Nanobody mutations against a Neisseriales dinitrogenase iron-molybdenum cofactor protein

A proline at the end of a glycine-rich loop marked the site on the target, a dinitrogenase iron-molybdenum cofactor protein from Neisseriales. All structures and binding changes here came from computational prediction, not measurement.

Target sequence: MKIAVCCQNGRTVSAHPGKCSRFLLVDTTGGQGPSLLELTPPALLRHASLQGHPLADCDVILASGGGQCLADRLAVCGVQLAQTTETDPLAAATAWRAGHGQAMTQPGRQLCNTLD

Starting nanobody: QWQLVESGGGLVQAGGSLRLSCTASGFTVSGYVIGWYRQTAGNEREWVAFIDTRGATLYADSVEGRFTISRDNAKNTVYLQMNSLKPEDTAVYYCAAIDFDHPKGGWEYYWGQGTPVTVSS

Co-folded model of the target and the binder:
Amino acid sequence: MKIAVCCQNGRTVSAHPGKCSRFLLVDTTGGQGPSLLELTPPALLRHASLQGHPLADCDVILASGGGQCLADRLAVCGVQLAQTTETDPLAAATAWRAGHGQAMTQPGRQLCNTLD
Amino acid sequence: QWQLVESGGGLVQAGGSLRLSCTASGFTVSGYVIGWYRQTAGNEREWVAFIDTRGATLYADSVEGRFTISRDNAKNTVYLQMNSLKPEDTAVYYCAAIDFDHPKGGWEYYWGQGTPVTVSS
């Protein structure tokens, strides 16, 4: 499972995934283990197409907040945006693996990407 | 001056248990993310478990539910309790202290010497 945790200060989970430039990446299958991703300003999720994006390969992005428009854009690429109440990024990833957290999906909502 | 010394490795039969220790000198383990890694001959080191400065833990899928990382601050030591061991857990186990706040914006690793574990069938 590939989990990205929004953590702008590198220490705590952040509320604004669209403008977040720093993510803790966790690939639970092993390898190098958790790592830090830093996005350039054009690559921020509020700006970027997800085609070829570093975060497009993630299963889920965790944050303490986030907007539904971003969640809808991410869902088109198979990336879930979910909220966590954990303030520690490793604890947030662990809680998500245990089935805790709230996905940001709402039935019947008009998708933002259809309004160009 | 910074040293990490692993101990507790050895030979154990499949289904058995071992507890590895990683004792630090020259720094305080609770100030850093501490990880356990393992390496088989001819392969890259593989992540096993992390414990962060707040005590939050995370495990690789291959060990989740079998291994437990813990910290004893009074002894300046991090442990890896390994239960239900399998032959594929055979490796040299390394602990590492990881500096997240490096000025260059990357992670730096400080490694121990390793402790070998052999799990026989």
């Amino acid at each position: 499972m590939k989990i990205a945790v929004c953590c702008q200060n590198g220490r705590t989970v952040s509320a604004h995934p669209g403008k977040c430039s720093r993510f803790l990446l966790v690939d639970t299958t092993g390898g190098q283990g958790p790592s830090l991703l830093e996005l350039t300003p054009p690559a921020l999720l509020r700006h970027a197409s997800l085609q070829g994006h570093p975060l497009a390969d993630c299963d889920v992005i965790l944050a303490s907040g986030g907007g539904q428009c971003l969640a809808d854009r991410l869902a088109v690429c198979g990336v879930q945006l979910a909220q966590t109440t954990e303030t520690d990024p490793l604890a947030a990833a662990t809680a998500w693996r245990a089935g805790h957290g709230q996905a940001m999906t709402q039935p019947g909502r008009q998708l933002c990407n259809t309004l160009d | 001056q910074w040293q990490l010394v692993e101990s507790g490795g050895g030979l154990v039969q499949a289904g058995g248990s071992l507890r590895l220790s990683c004792t630090a000198s020259g720094f305080t383990v609770s100030g850093y993310v501490i990880g356990w890694y393992r390496q088989t001959a001819g392969n890259e080191r593989e992540w096993v478990a992390f414990i962060d400065t707040r005590g939050a833990t995370l495990y690789a899928d291959s060990v989740e539910g079998r291994f437990t990382i813990s910290r004893d601050n009074a002894k300046n030591t991090v442990y890896l309790q390994m239960n239900s061991l399998k032959p594929e857990d055979t490796a040299v186990y390394y602990c590492a202290a990881i500096d997240f706040d490096h000025p260059k914006g990357g992670w730096e690793y400080y490694w121990g010497q390793g402790t070998p574990v052999t799990v026989s069938s």

Numbering ran sequentially along each chain. Binder Trp47, Phe50 and Trp107 surrounded that proline, target Pro34, while CDR2 lay along a neighbouring helix. Each trial made paired mutations in the reference, the best binder so far.

Trial 1 put leucine in place of both Arg54 and Trp107. The arginine had salt-bridged target Asp88 and hydrogen-bonded to the target Arg11 backbone; the tryptophan had covered target Leu24, Pro34, Ser35 and Leu36. Together they severely compromised predicted affinity. No reliable pose emerged to explain why.

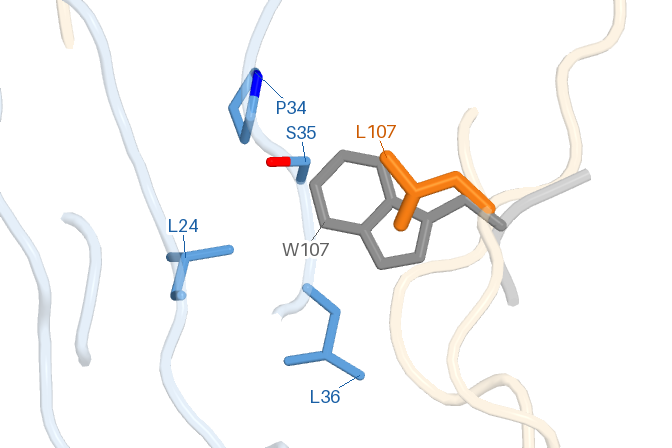
Leucine (orange) in place of Trp107 (gray), with target Leu24, Pro34, Ser35 and Leu36 (blue). Each close-up shows one of several predicted models, with close polar atoms joined by dashes; the text counts only contacts that most of the models share.

Trial 2 put aspartate in place of both Gly31 and His102, neither in steady contact. The pair was expected to strengthen the complex and entered the reference. Neither aspartate engaged the target, but binder Glu44 gained a hydrogen bond to target Gln32, suggesting an indirect effect.

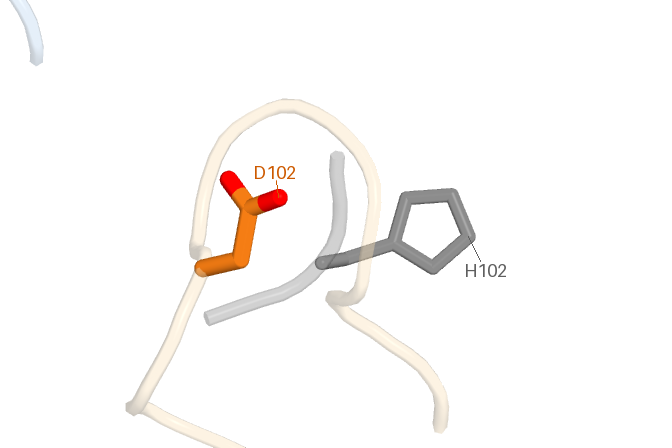
Aspartate in place of His102, with the old binder overlaid on the new pose.

Trial 3 put histidine in place of Thr57, whose backbone hydrogen-bonded to target Thr94, and valine in place of Pro103, which grazed target Arg22. Predicted binding stayed about level, and the reference stood. Val103 made no steady contact, while His57 kept the bond, presumably because it needed only the backbone.

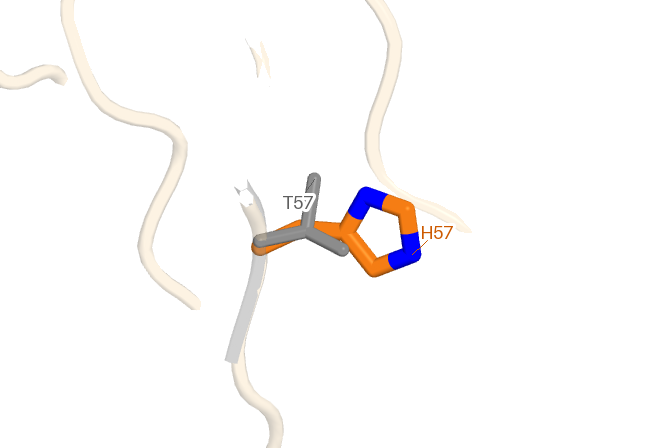
Histidine in place of Thr57.

Trial 4 put serine in place of Thr53 and arginine in place of Gly106, where neither had steadily touched the target. These mutations improved predicted affinity and were carried forward. Arg106 brushed target Leu36, and binder Phe50 and Leu58 left target Leu90; the contacts did not explain the gain.

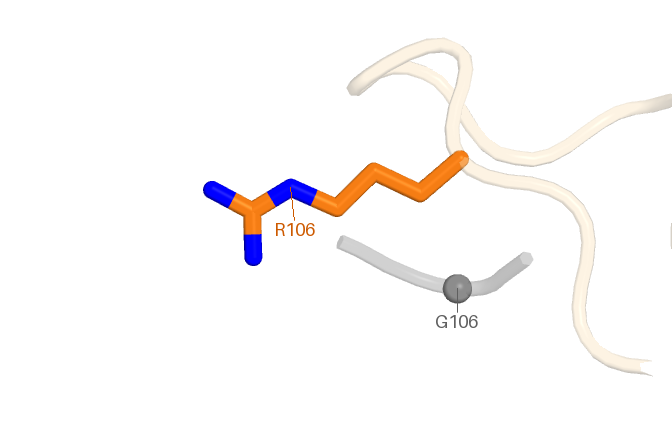
Arginine in place of Gly106, with the old binder overlaid on the new pose.

Trial 5 again put leucine in place of Arg54 and Trp107, which still had their original partners. The complex was expected to weaken greatly. Leu54 touched target Asp88 without the polar bonds, and Leu107 kept only target Ser35 and Leu36. Lost charge pairing and reduced nonpolar coverage may both have contributed.

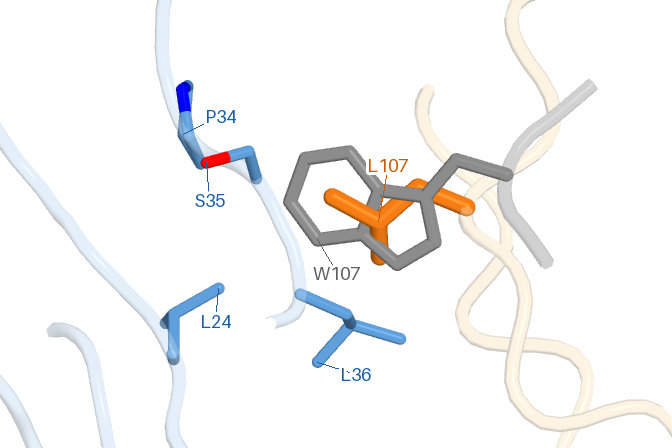
Leucine in place of Trp107, with target Leu24 and Pro34 to Leu36.

Trial 6 put tyrosine in place of Asp52, which lay against target Leu90 near Asp88, and leucine in place of Tyr59, whose backbone hydrogen-bonded to target Arg97. Predicted binding fell sharply. The pose was uncertain, though a bulky ring at 52 may have crowded the interface.

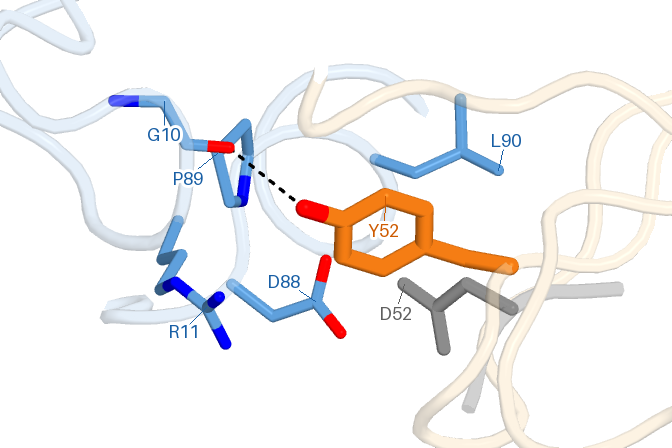
Tyrosine in place of Asp52, with target Arg11, Asp88 and Leu90.

Trial 7 put tyrosine in place of Phe50, which rested on target Pro34, and histidine in place of Lys104, which skimmed target Arg22 and Glu38. The pair gave a lower predicted affinity. Tyr50 stayed on the proline, while His104 lost touch. A poorly accommodated hydroxyl or the missing charge could have been responsible.

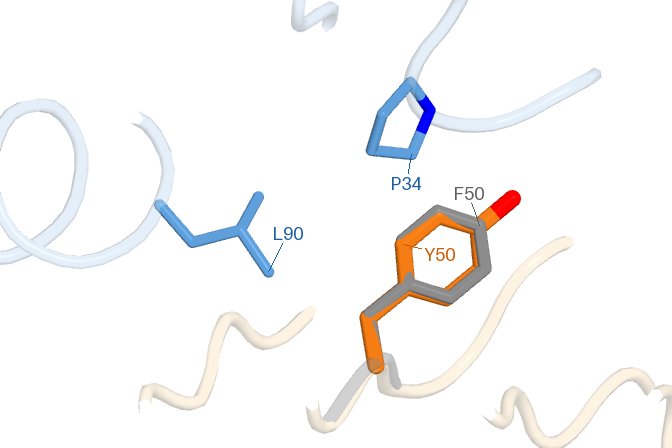
Tyrosine in place of Phe50, with target Pro34 and Leu90.

Trial 8 put arginine in place of Asp99, which had no steady partner, and leucine in place of Trp107 on the target's Pro34 patch. A much weaker complex was expected. Arg99 found no partner either, and Leu107 held only target Ser35, suggesting that leucine was too small to span the patch.

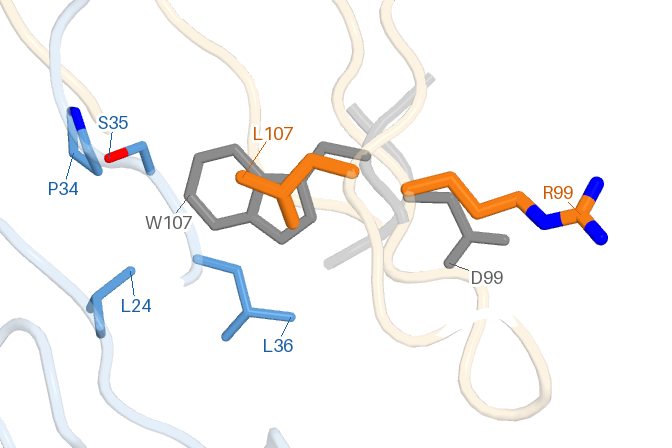
Leucine in place of Trp107 and arginine in place of Asp99, with target Leu24 and Pro34 to Leu36.

Trial 9 put serine in place of Asp52, near the like-charged target Asp88, and leucine in place of Trp107 on the same patch. Modelled binding dropped steeply. Ser52 hydrogen-bonded to Asp88, but Leu107 lost target Leu24 and Pro34, which probably outweighed any relief of repulsion.

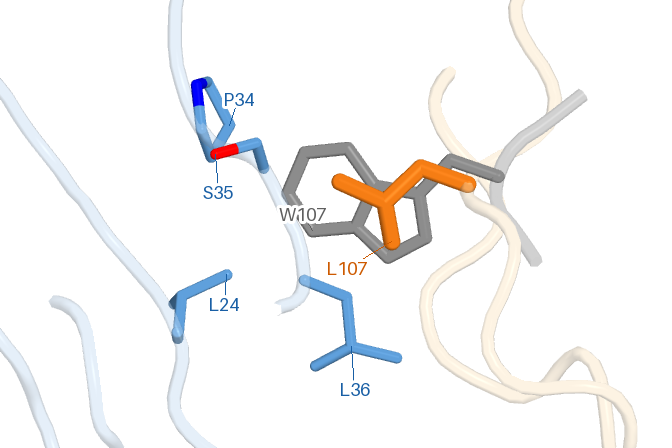
Leucine in place of Trp107, with target Leu24 and Pro34 to Leu36.

Trial 10 put lysine in place of Arg54, the partner of target Arg11 and Asp88, and methionine in place of Phe100, which grazed target Gly10. Predicted affinity was compromised. Met100 brushed target Gly10 and Leu24; Lys54 touched Asp88 but lost both polar bonds. Positive charge apparently could not replace arginine's branched hydrogen-bonding group.

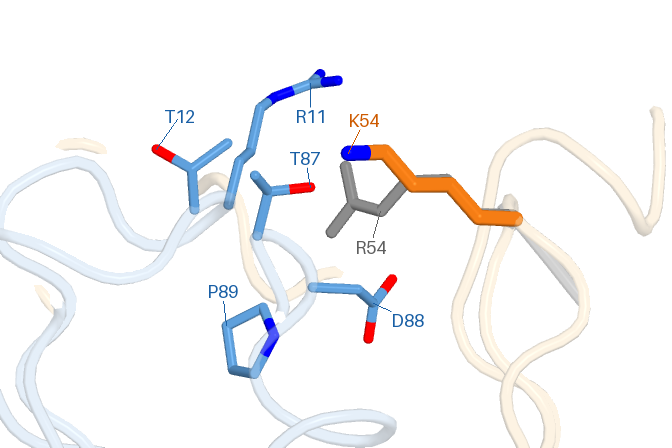
Lysine in place of Arg54, with target Arg11 and Asp88.

Trial 11 put asparagine in place of Asp52, beside target Asp88 and Leu90, and leucine in place of Phe100, beside target Gly10. This was expected to weaken the complex. Asn52 kept Leu90 and hydrogen-bonded to Asp88, while Leu100 lost a marginal contact, leaving the decline without a clear explanation.

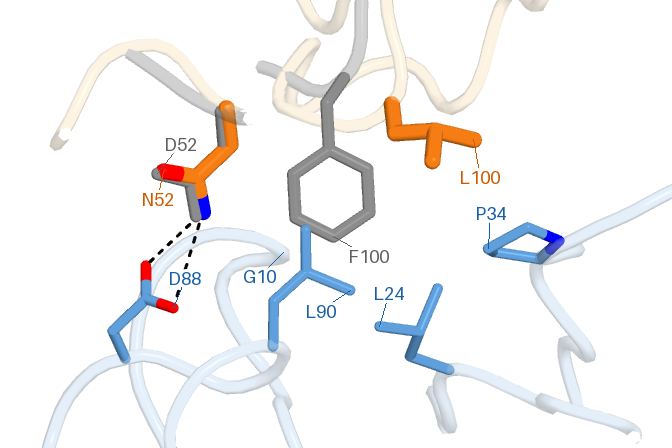
Asparagine in place of Asp52 and leucine in place of Phe100, with target Gly10, Asp88 and Leu90.

Trial 12 put glycine in place of Arg54, which bridged target Arg11 and Asp88, and leucine in place of Trp107 on the Pro34 patch. Computed binding went far down. Gly54 made no steady contact and Leu107 missed target Leu24 and Pro34, so both regions probably suffered.

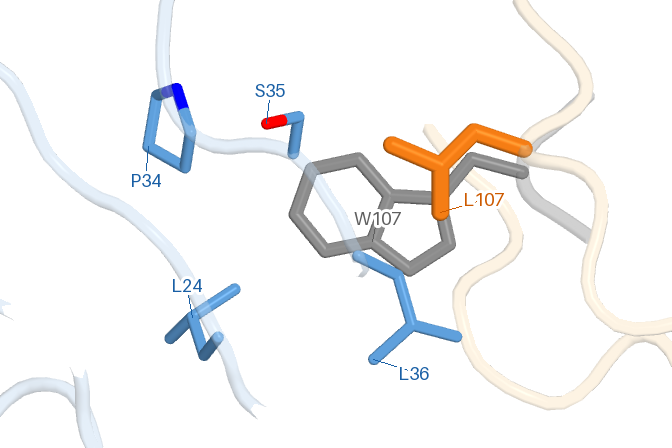
Leucine in place of Trp107, with target Leu24 and Pro34 to Leu36.

Trial 13 put lysine in place of Ala56, which sat against target Leu90 and Ala91, and glutamate in place of Gly105, which skimmed target Arg22 and Leu36. They gave a much poorer predicted affinity. No dependable pose formed; lysine may have been too long to fit against the helix.

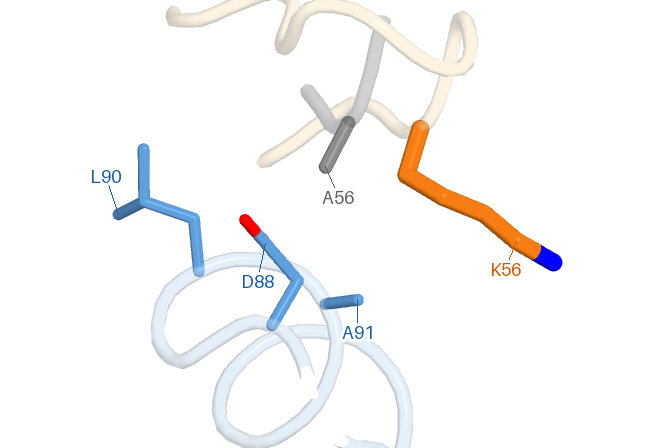
Lysine in place of Ala56, with target Asp88, Leu90 and Ala91.

Trial 14 put arginine in place of Ala56, on that helix, and tyrosine in place of Lys104, near target Arg22 and Glu38. The complex was expected to be far weaker. The pose was again unresolved, consistent with limited room at binder position 56.

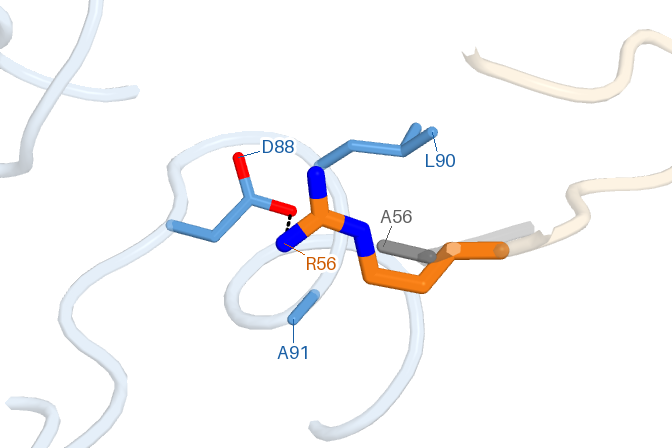
Arginine in place of Ala56, with target Asp88, Leu90 and Ala91.

Trial 15 put glutamate in place of Arg54, paired with target Asp88, and serine in place of Phe100, near target Gly10. Predicted binding went down. Ser100 lost contact and Glu54 scarcely reached Asp88, plausibly because attraction had become repulsion.

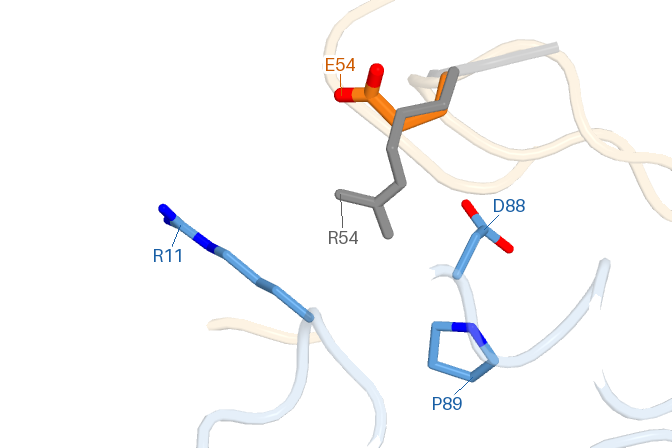
Glutamate in place of Arg54, with target Arg11, Asp88 and Pro89.

Trial 16 put arginine in place of Asp52, against target Leu90, and tyrosine in place of Pro103, whose backbone now hydrogen-bonded to target Arg22. Predicted affinity was badly compromised. Without a trustworthy pose, crowding at 52 and a reshaped CDR3 remained only possibilities.

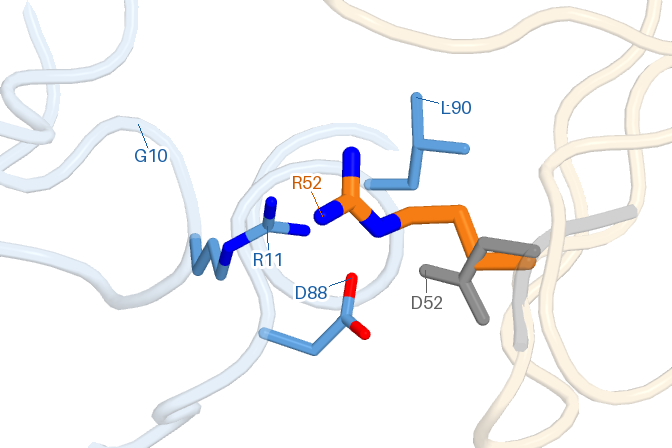
Arginine in place of Asp52, with target Arg11, Asp88 and Leu90.

Trial 17 put arginine in place of Lys104, lightly touching target Arg22 and Glu38, and phenylalanine in place of Tyr109, at the edge of target Pro34. A weaker complex was expected. Arg104 brushed only Arg22 and Phe109 lost contact, while binder Trp47 gained hydrogen bonds to the target backbone. These shifts offered no clear cause.

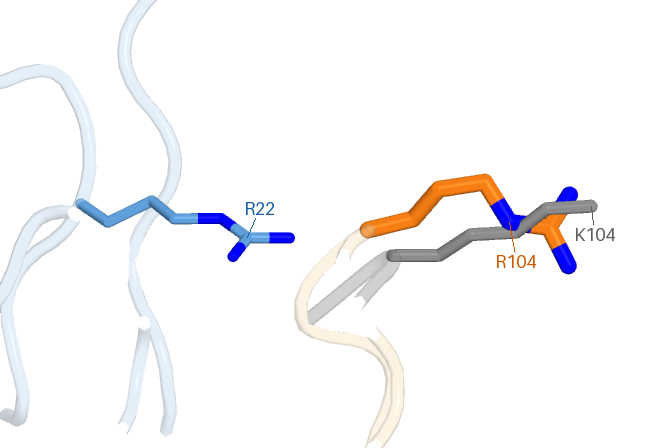
Arginine in place of Lys104, with target Arg22.

Trial 18 put histidine in place of Arg54, between target Arg11 and Asp88, and methionine in place of Trp107 on the Pro34 patch. Modelled binding declined. His54 hydrogen-bonded to Asp88, and Met107 retained target Pro34 and Ser35 but lost Leu24 and Leu36. These partial replacements may explain a milder loss than with leucines.

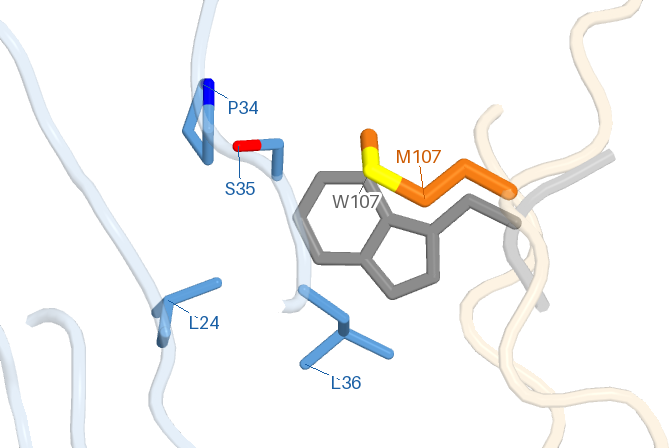
Methionine in place of Trp107, with target Leu24 and Pro34 to Leu36.

Trial 19 put tyrosine in place of Phe50, on target Pro34, and glutamate in place of Gly105, near target Arg22 and Leu36. The pair reduced predicted affinity. Tyr50 kept the proline and Glu105 had no steady partner; the added hydroxyl or lost glycine flexibility may have mattered.

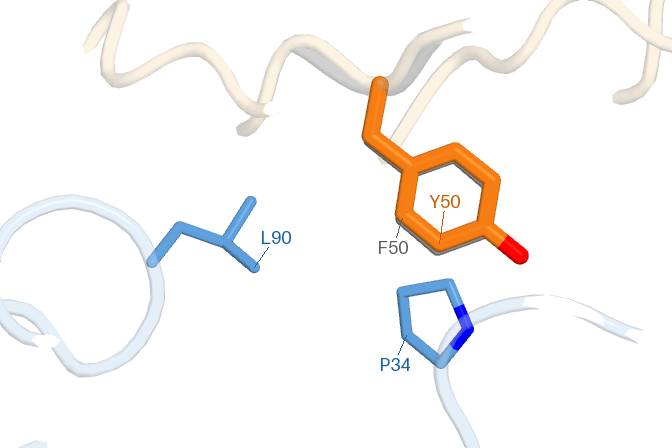
Tyrosine in place of Phe50, with target Pro34 and Leu90.

The best design came from trial 4 and carried Asp31, Ser53, Asp102 and Arg106. It was predicted to bind far better than the start, with moderate confidence in its interface.

Final nanobody: QWQLVESGGGLVQAGGSLRLSCTASGFTVSDYVIGWYRQTAGNEREWVAFIDSRGATLYADSVEGRFTISRDNAKNTVYLQMNSLKPEDTAVYYCAAIDFDDPKGRWEYYWGQGTPVTVSS

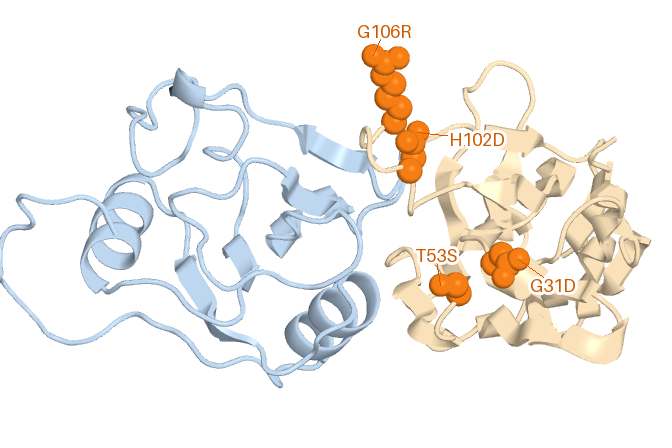
The final complex, with the target pale blue, the binder pale orange and mutated side chains as orange spheres.

Because mutations came in pairs, lessons about single positions remained inferences. The predictions favored a broad aromatic side chain at binder 107, covering target Leu24 and Pro34 to Leu36, and arginine at binder 54, linking target Asp88 and Arg11. They also favored small Ala56 against the helix, Phe50 on the proline, and Asp52 despite its acidic neighbour. Binder Trp47 and Leu58 supplied further packing, while Asp61 and Glu64 paired with target Arg97 and binder Asp101 with target Arg11, though none was varied. Predicted gains came from outside this core. The choices to avoid were smaller side chains at 107, especially leucine, replacements for Arg54, bulky residues at 52 and long basic ones at 56.